Scientist: The surface this nanobody covers is a largely helical patch, part acidic and part nonpolar, on a chemotaxis phosphatase CheX-like domain-containing protein from Sulfurimonas.

The target sequence is MMIENIENAAKNFCIHQLGIECQKRKNYKNEKKFIASIDIIVNNGDKYRVFIAANKAFIQGIATLFLEEEKSDMETLQDMTLESANLIVGSAKVIAEESENPYEIGTPFFESIAPFDINYDTMVTLANDTKELIIAVKRLDA

The starting binder is QVQLVESGGGLVQAGGSLRLSCAASGSFFDFYLQGWYRQAPGKQRELVAAIMASGMKKYADSVKGRFTLSRDNAKNTVYLQMNSLKPEDTAVYYCNVYGFSKYWGQGTQVTVSS

The two are predicted to dock like this:
Amino acid sequence: MMIENIENAAKNFCIHQLGIECQKRKNYKNEKKFIASIDIIVNNGDKYRVFIAANKAFIQGIATLFLEEEKSDMETLQDMTLESANLIVGSAKVIAEESENPYEIGTPFFESIAPFDINYDTMVTLANDTKELIIAVKRLDA
Amino acid sequence: QVQLVESGGGLVQAGGSLRLSCAASGSFFDFYLQGWYRQAPGKQRELVAAIMASGMKKYADSVKGRFTLSRDNAKNTVYLQMNSLKPEDTAVYYCNVYGFSKYWGQGTQVTVSS
Repeated sequence: MMIENIENAAKNFCIHQLGIECQKRKNYKNEKKFIASIDIIVNNGDKYRVFIAANKAFIQGIATLFLEEEKSDMETLQDMTLESANLIVGSAKVIAEESENPYEIGTPFFESIAPFDINYDTMVTLANDTKELIIAVKRLDA
Repeated sequence: QVQLVESGGGLVQAGGSLRLSCAASGSFFDFYLQGWYRQAPGKQRELVAAIMASGMKKYADSVKGRFTLSRDNAKNTVYLQMNSLKPEDTAVYYCNVYGFSKYWGQGTQVTVSS
């Protein structure tokens, strides 16, 4: 399933890049998330929107990893949110190609900084300590 | 397999210029986080410059105004133009392209003589 590949890609990113084990949670905290989306187009023409929603602690962790910044400004955190969507969903695309289920992905788009309140079809929450990441997938109508 | 090839290093006098290139094989330029890092003898590897999905560029304080990062997506290549080089810039320079999060080049030596 699409969300399972994205979840696995995100867990791999957590352990191999951030050095933390992200564990699945039933619920997520009601706090502001940095939210980006990236679209997926399957060979049959079906289109999906993947939302990557992460709290500030998660996104700052990525900025610290890549930019060696302990405290980043808002513009940098927004850009790093786009990069996290690209890295996670792009890694999931590689997994899908290895399973002979290829699809195309678009350019990530920054949605908002807000509590997560987006309509979705499937969702998973990953967390470790103060860091939290929501992955949500919504099928788009033609 | 993804392979990264750095080039353009060498020996240069202080005040001189070099242009580093990082050419990537494969189609991973669908993922737009690329950076240059360097490691001097006895020191930890440090970020020099990065270009993000938005096109925003970040530079280490020590190189701001002297180094310029650029990207040619058609050629899967990232360039680092290094001007006004100082002996402190002496290091092995590595590129990284985060399409698959783990790919590093073998590095290119830059030596700046006083």

Colleague: Every structure, gain, loss and tie here is a computational estimate, not a measurement. Numbering is sequential along each chain. The binder's CDR2 faces the target's acidic E69, E75 and D79, while its L33 sits against the target's F66 and E83. Each mutant builds on the reference, the best design so far.

Scientist: Does the binder swap F100S, in CDR3, make it less sticky?

Colleague: No, it is predicted to be about equally sticky. Packing on the target's V94 gives way to a hydrogen bond with Q17, apparently an even trade. The reference keeps F100.

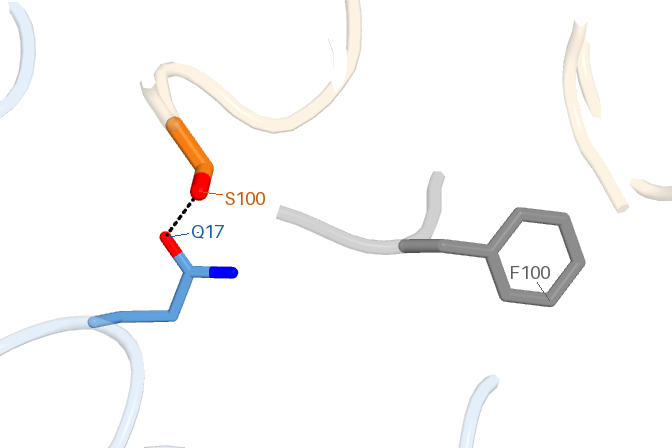
F100S near target Q17, with the old side chain gray, the new one orange and target residues blue. Each close-up shows one of several predicted models, with close polar atoms joined by dashes; only those that persist from model to model count as bonds in the text.

Scientist: Would F31L with Y32E, in CDR1, bind weaker or stronger?

Colleague: Weaker, by prediction, and its placement is uncertain. F31 packs on the target's N86, G90 and I105, while Y32 grazes E83 and N86. Losing ring packing or putting an acid near E83 could be responsible.

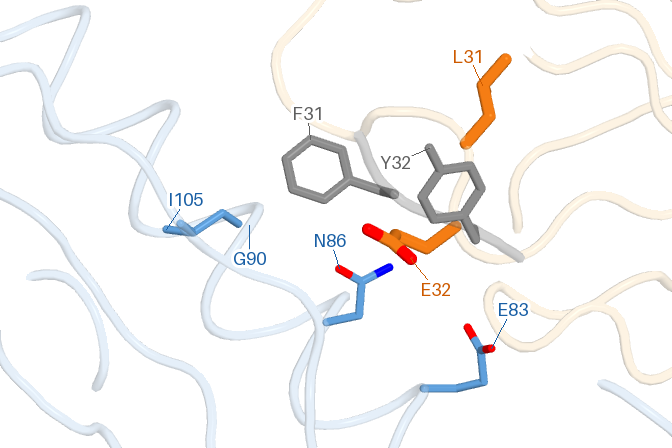
F31L and Y32E beside target E83, N86, G90 and I105.

Scientist: Would F31Q with A53R, in CDR2, help or hurt?

Colleague: Hurt, computationally, again without a reliable pose. F31's ring goes, and a long side chain arrives where A53's backbone bonds to the target's E83. Either could matter, so neither is kept.

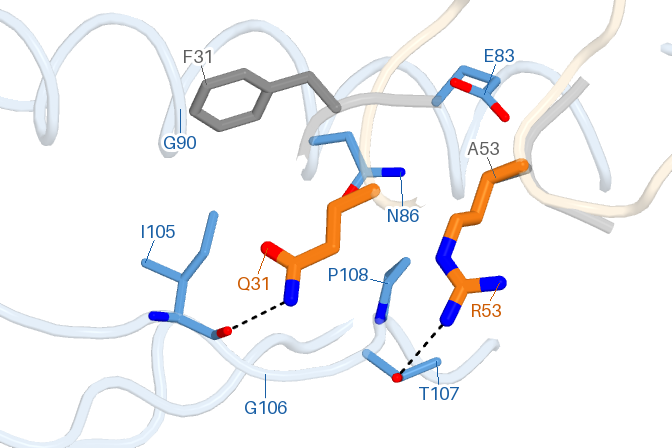
F31Q and A53R near target E83, N86 and I105.

Scientist: With M56R, in CDR2, does the binder lose stickiness?

Colleague: No, it is modelled as stickier. Methionine only packs on the target's E75, T76 and D79. Arginine still packs on E75, forms salt bridges with E75 and D79, and hydrogen-bonds to T76. Its positive charge plausibly complements this acidic helix. This becomes the reference.

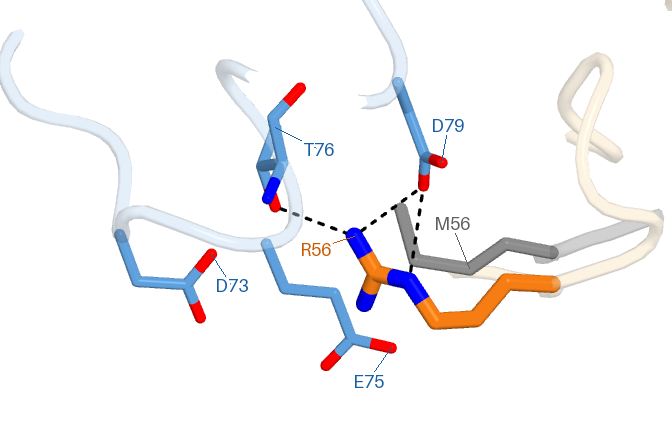
M56R with target D73, E75, T76 and D79.

Scientist: Is Y32F alone weaker or stronger?

Colleague: Roughly equal in predicted binding. Both rings pack on the target's N86, so the hydroxyl seems dispensable. Y32 stays.

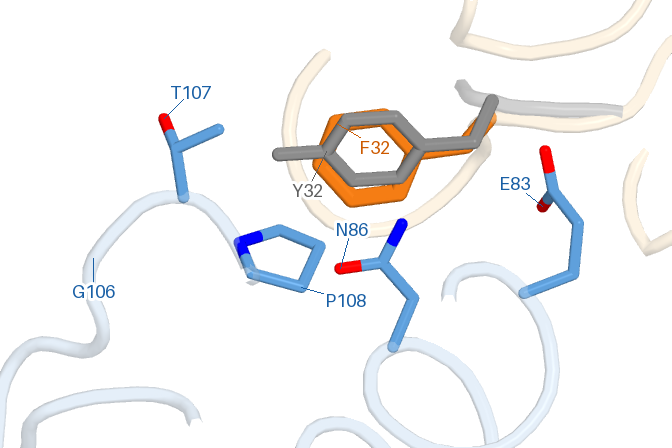
Y32F near target E83 and N86.

Scientist: Do Y98V and K102Q, both in CDR3, help or hurt?

Colleague: They are predicted to help. In the current reference, Y98 has no stable contact and K102 only brushes the target's H16 and Q17. V98 packs on the target's F66 and L87, and Q102 on F66. Better coverage of this nonpolar patch may explain it, though the credit can't be divided. Both join the reference.

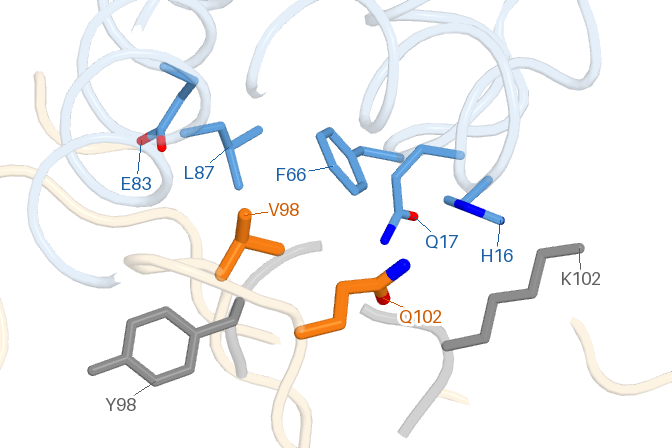
Y98V and K102Q with target H16, Q17, F66 and L87.

Scientist: On this background, does F100S reduce stickiness?

Colleague: No, computed binding is about level. F100 now packs on the target's G90 and I105, with a backbone bond to S91; serine keeps only the G90 packing. Elsewhere, binder L33 gains packing on E83 and Q102 leaves F66. The reference stands.

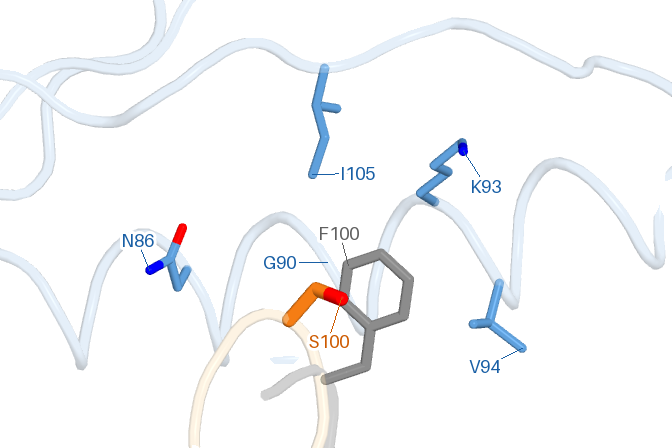
F100S near target G90, V94 and I105.

Scientist: Would L33N, in CDR1, with A53G bind weaker or stronger?

Colleague: Far weaker, the prediction says. L33 packs on the target's F66 and L67 and bonds to E83 through its backbone. N33 keeps F66 and that bond but trades L67 for packing on E83. G53 adds a backbone bond to E83, which A53 scarcely reaches. Binder F31 gains N86, and Q102 loses F66. These shifts hardly explain such a drop; a polar amide against nonpolar residues, or glycine's flexibility, might.

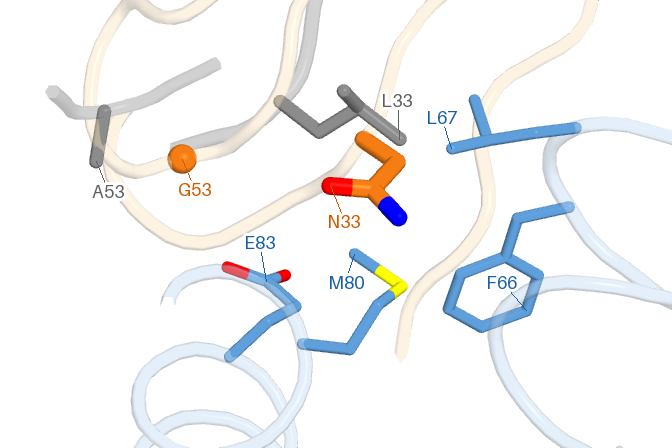
L33N and A53G with target F66, L67, M80 and E83.

Scientist: Does L33N help or hurt when paired with S54H, in CDR2?

Colleague: The pair hurts badly in the model, and no dependable pose emerges. It replaces both the leucine on the target's F66 and L67 and the serine bonded to D79. Asparagine is suspect after both large drops, but is never tested alone.

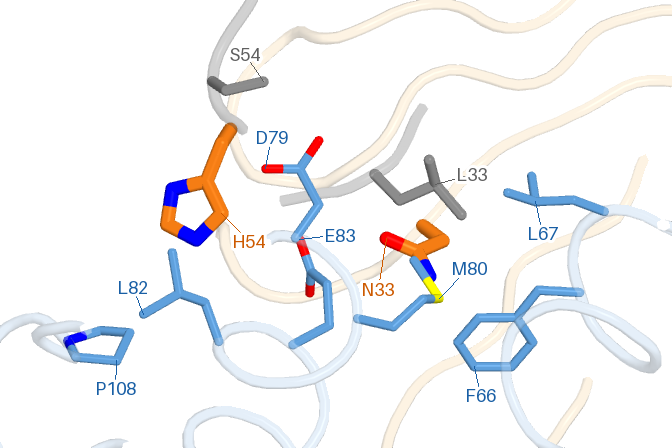
L33N and S54H near target F66, L67, D79 and E83.

Scientist: Is the binder less sticky with L33V plus K58R, in CDR2?

Colleague: Yes, much less by prediction, with no trustworthy placement. K58 makes a salt bridge to the target's E69 and a hydrogen bond to T76. Arginine keeps the charge and valine stays nonpolar, so shape may be the trouble at either site. The reference is unchanged.

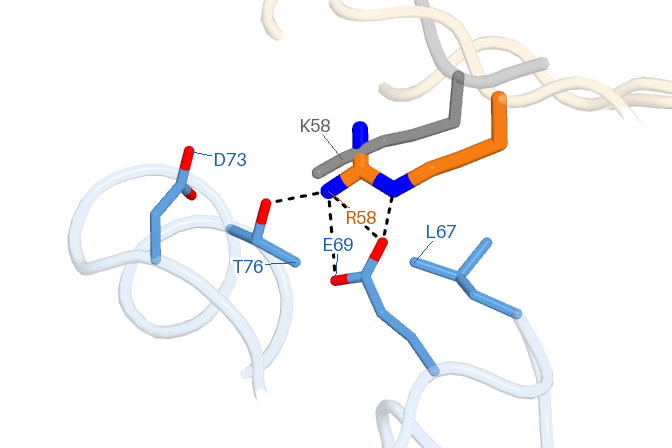
K58R near target L67, E69, D73 and T76.

Scientist: Would F100G bind weaker or stronger?

Colleague: Probably neither, in the model. Glycine gives up the packing on the target's G90 and I105 and only skims N86, L87, G90 and S91, while binder L33 gains E83. The ring seems to contribute little, though the reference retains it.

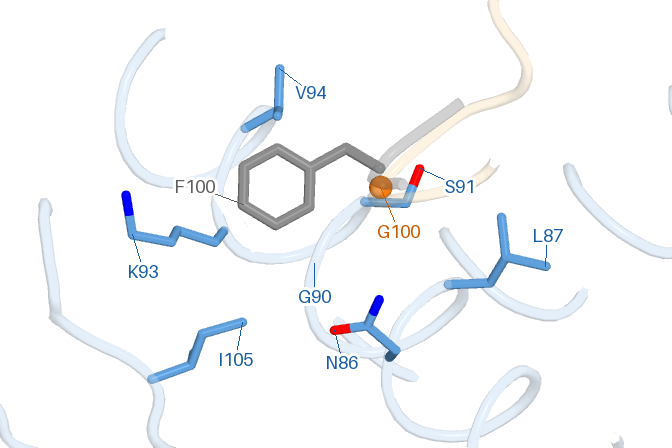
F100G beside target N86, L87, G90 and S91.

Scientist: Would Y32R with L33Q help or hurt?

Colleague: The predicted effect is harmful. R32, like tyrosine, only grazes the target's E83 and forms no salt bridge. Q33 keeps the backbone bond to E83 but loses F66 and L67. A polar side chain may be unwelcome there, though R32 could contribute. Both are dropped.

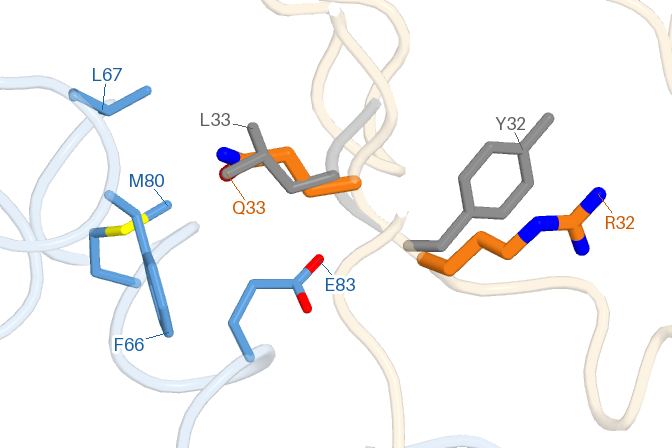
Y32R and L33Q with target F66, L67 and E83.

Scientist: Does F100L cost any stickiness?

Colleague: Essentially none is predicted. Leucine loses the target's I105 but keeps the G90 packing and the backbone bond to S91, which needs no particular side chain. The reference holds.

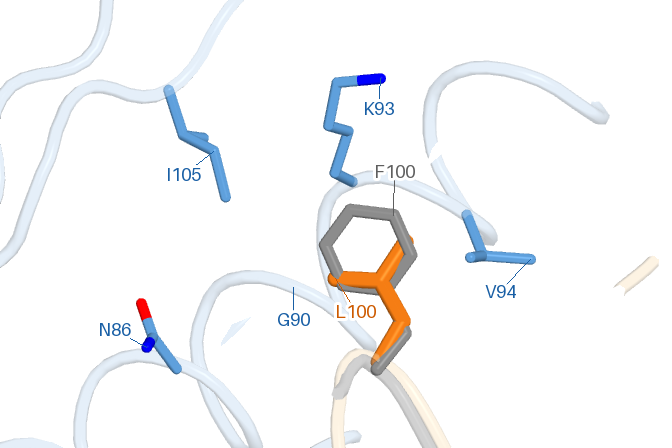
F100L near target G90, V94 and I105.

Scientist: Is S54R with F100S weaker or stronger?

Colleague: Stronger, the model suggests. S54 hydrogen-bonds to the target's D79; R54 makes a salt bridge there, bonds to Q78 and the E75 backbone, and packs on L82. S100 loses I105 but keeps G90 and S91. Binder A53 also gains L82, and V98 gains E83. Since F100S alone is neutral on the same reference, the arginine probably brings the gain. Both swaps carry forward.

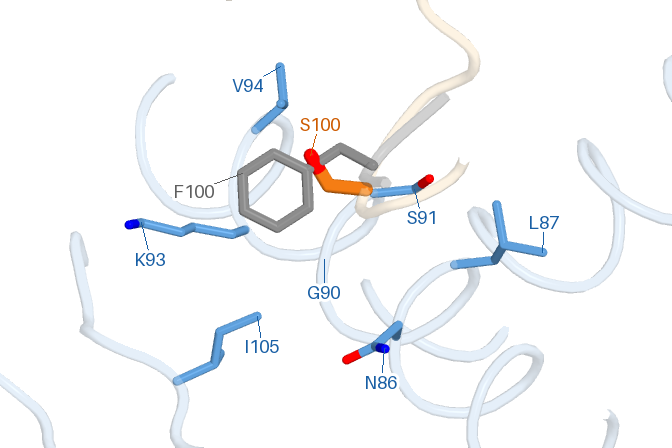
F100S near target G90, S91 and I105.

Scientist: Would L33A on its own help or hurt?

Colleague: It is computed to help. Alanine loses leucine's packing on the target's F66 and E83 but keeps the backbone bond to E83, and the pose shifts. Binder F31 gains G106, K58 packs on L67 rather than E69, and G99's backbone bonds to Q17. Y37 loses its bond to F66's backbone, and A53 leaves L82. Perhaps a small nonpolar side chain lets the binder settle better, so leucine's packing need not be what the earlier mutants lack. This is the new reference.

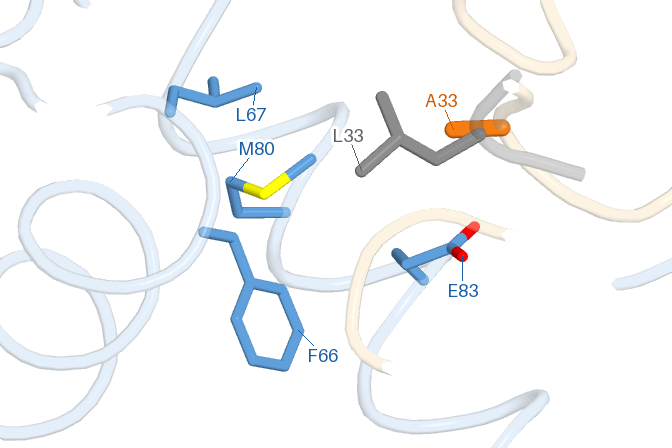
L33A with target F66, L67, M80 and E83.

Scientist: Does A53I make the binder less sticky?

Colleague: Yes, by prediction. Alanine has no lasting contact, whereas isoleucine packs on the target's L82 and P108. But binder F31 loses G106, so the added bulk may disturb its seating. A53 stays.

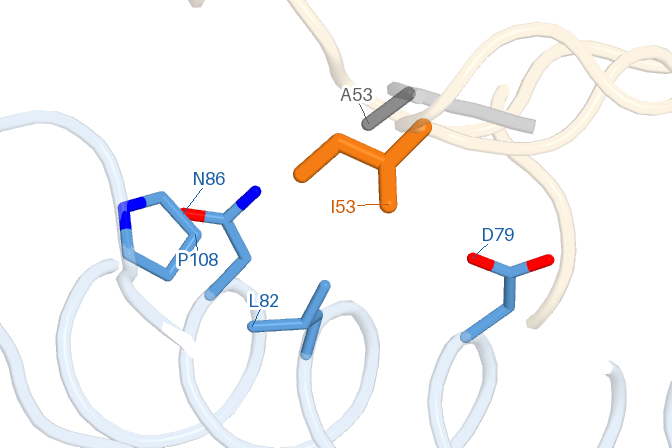
A53I near target L82 and P108.

Scientist: Would K57I, in CDR2, bind weaker or stronger?

Colleague: Expected binding is about the same. Neither side chain holds a contact with the target, which presumably explains the indifference. K57 remains.

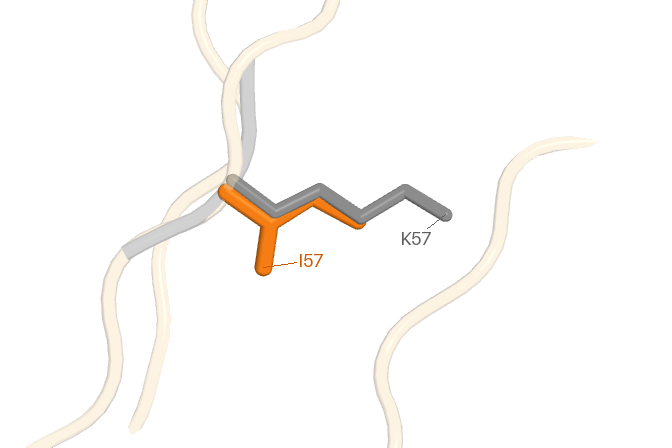
K57I, with no target residue close enough to draw.

Scientist: Does S101R, in CDR3, help or hurt?

Colleague: It hurts, in the prediction. Serine has no consistent contact here, and arginine merely brushes the target's nonpolar L87. Binder F31, Y37 and V98 gain contacts with N86, F66 and L87, respectively, but M52 loses L67 and G99 loses Q17. The charge may simply lack a partner. S101 stays.

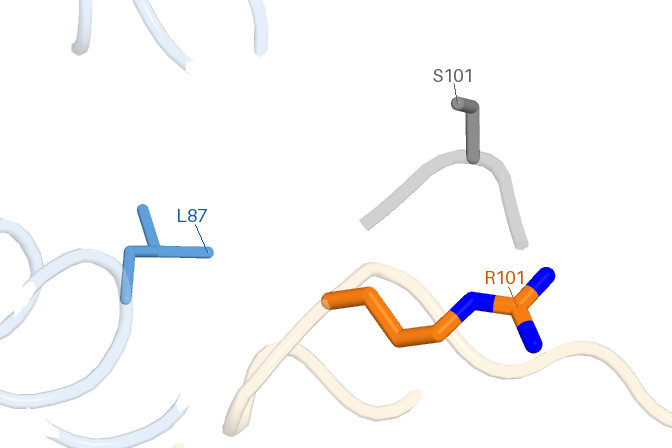
S101R beside target L87.

Scientist: Which design comes out best overall?

Colleague: The one carrying L33A, S54R, M56R, Y98V, F100S and K102Q. It is predicted to bind far better than the start, with a confidently modelled interface.

Its sequence is QVQLVESGGGLVQAGGSLRLSCAASGSFFDFYAQGWYRQAPGKQRELVAAIMARGRKKYADSVKGRFTLSRDNAKNTVYLQMNSLKPEDTAVYYCNVVGSSQYWGQGTQVTVSS

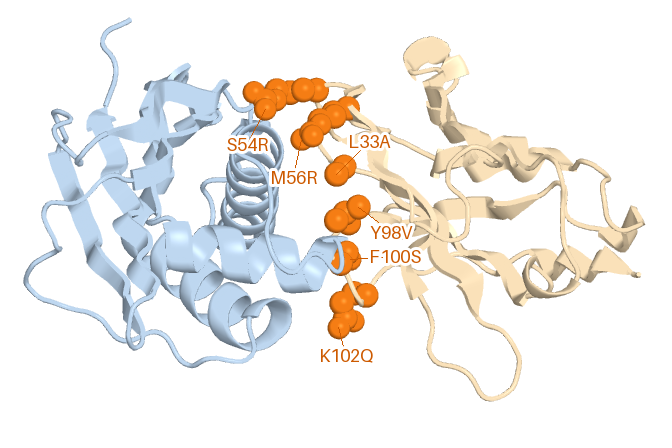
The whole final complex, with the target pale blue, the binder pale orange and side chains that differ from the start as orange spheres.

Scientist: So what does this target want from a binder?

Colleague: The predictions favor positive charge in CDR2, placed where it meets acids. Binder R54 pairs with the target's D79, R56 with D73 and E75, and K58 with E69. Beside these, they favor nonpolar cover: binder L47 and M52 on the target's L67, and V98 on F66, although V98 is only tested alongside Q102.

In CDR1, the favored design keeps rings at 31 and 32, against the target's G106 to P108 and N86 and L87, respectively. Position 33 does best with alanine, its backbone bonded to E83. Positions 57 and 100 tolerate the swaps tried.

The predictions argue against isoleucine's bulk at 53 and arginine at 101. Less certainly, because those swaps come in pairs, they discourage removing the ring at 31, charging position 32, or putting polar or branched replacements at 33.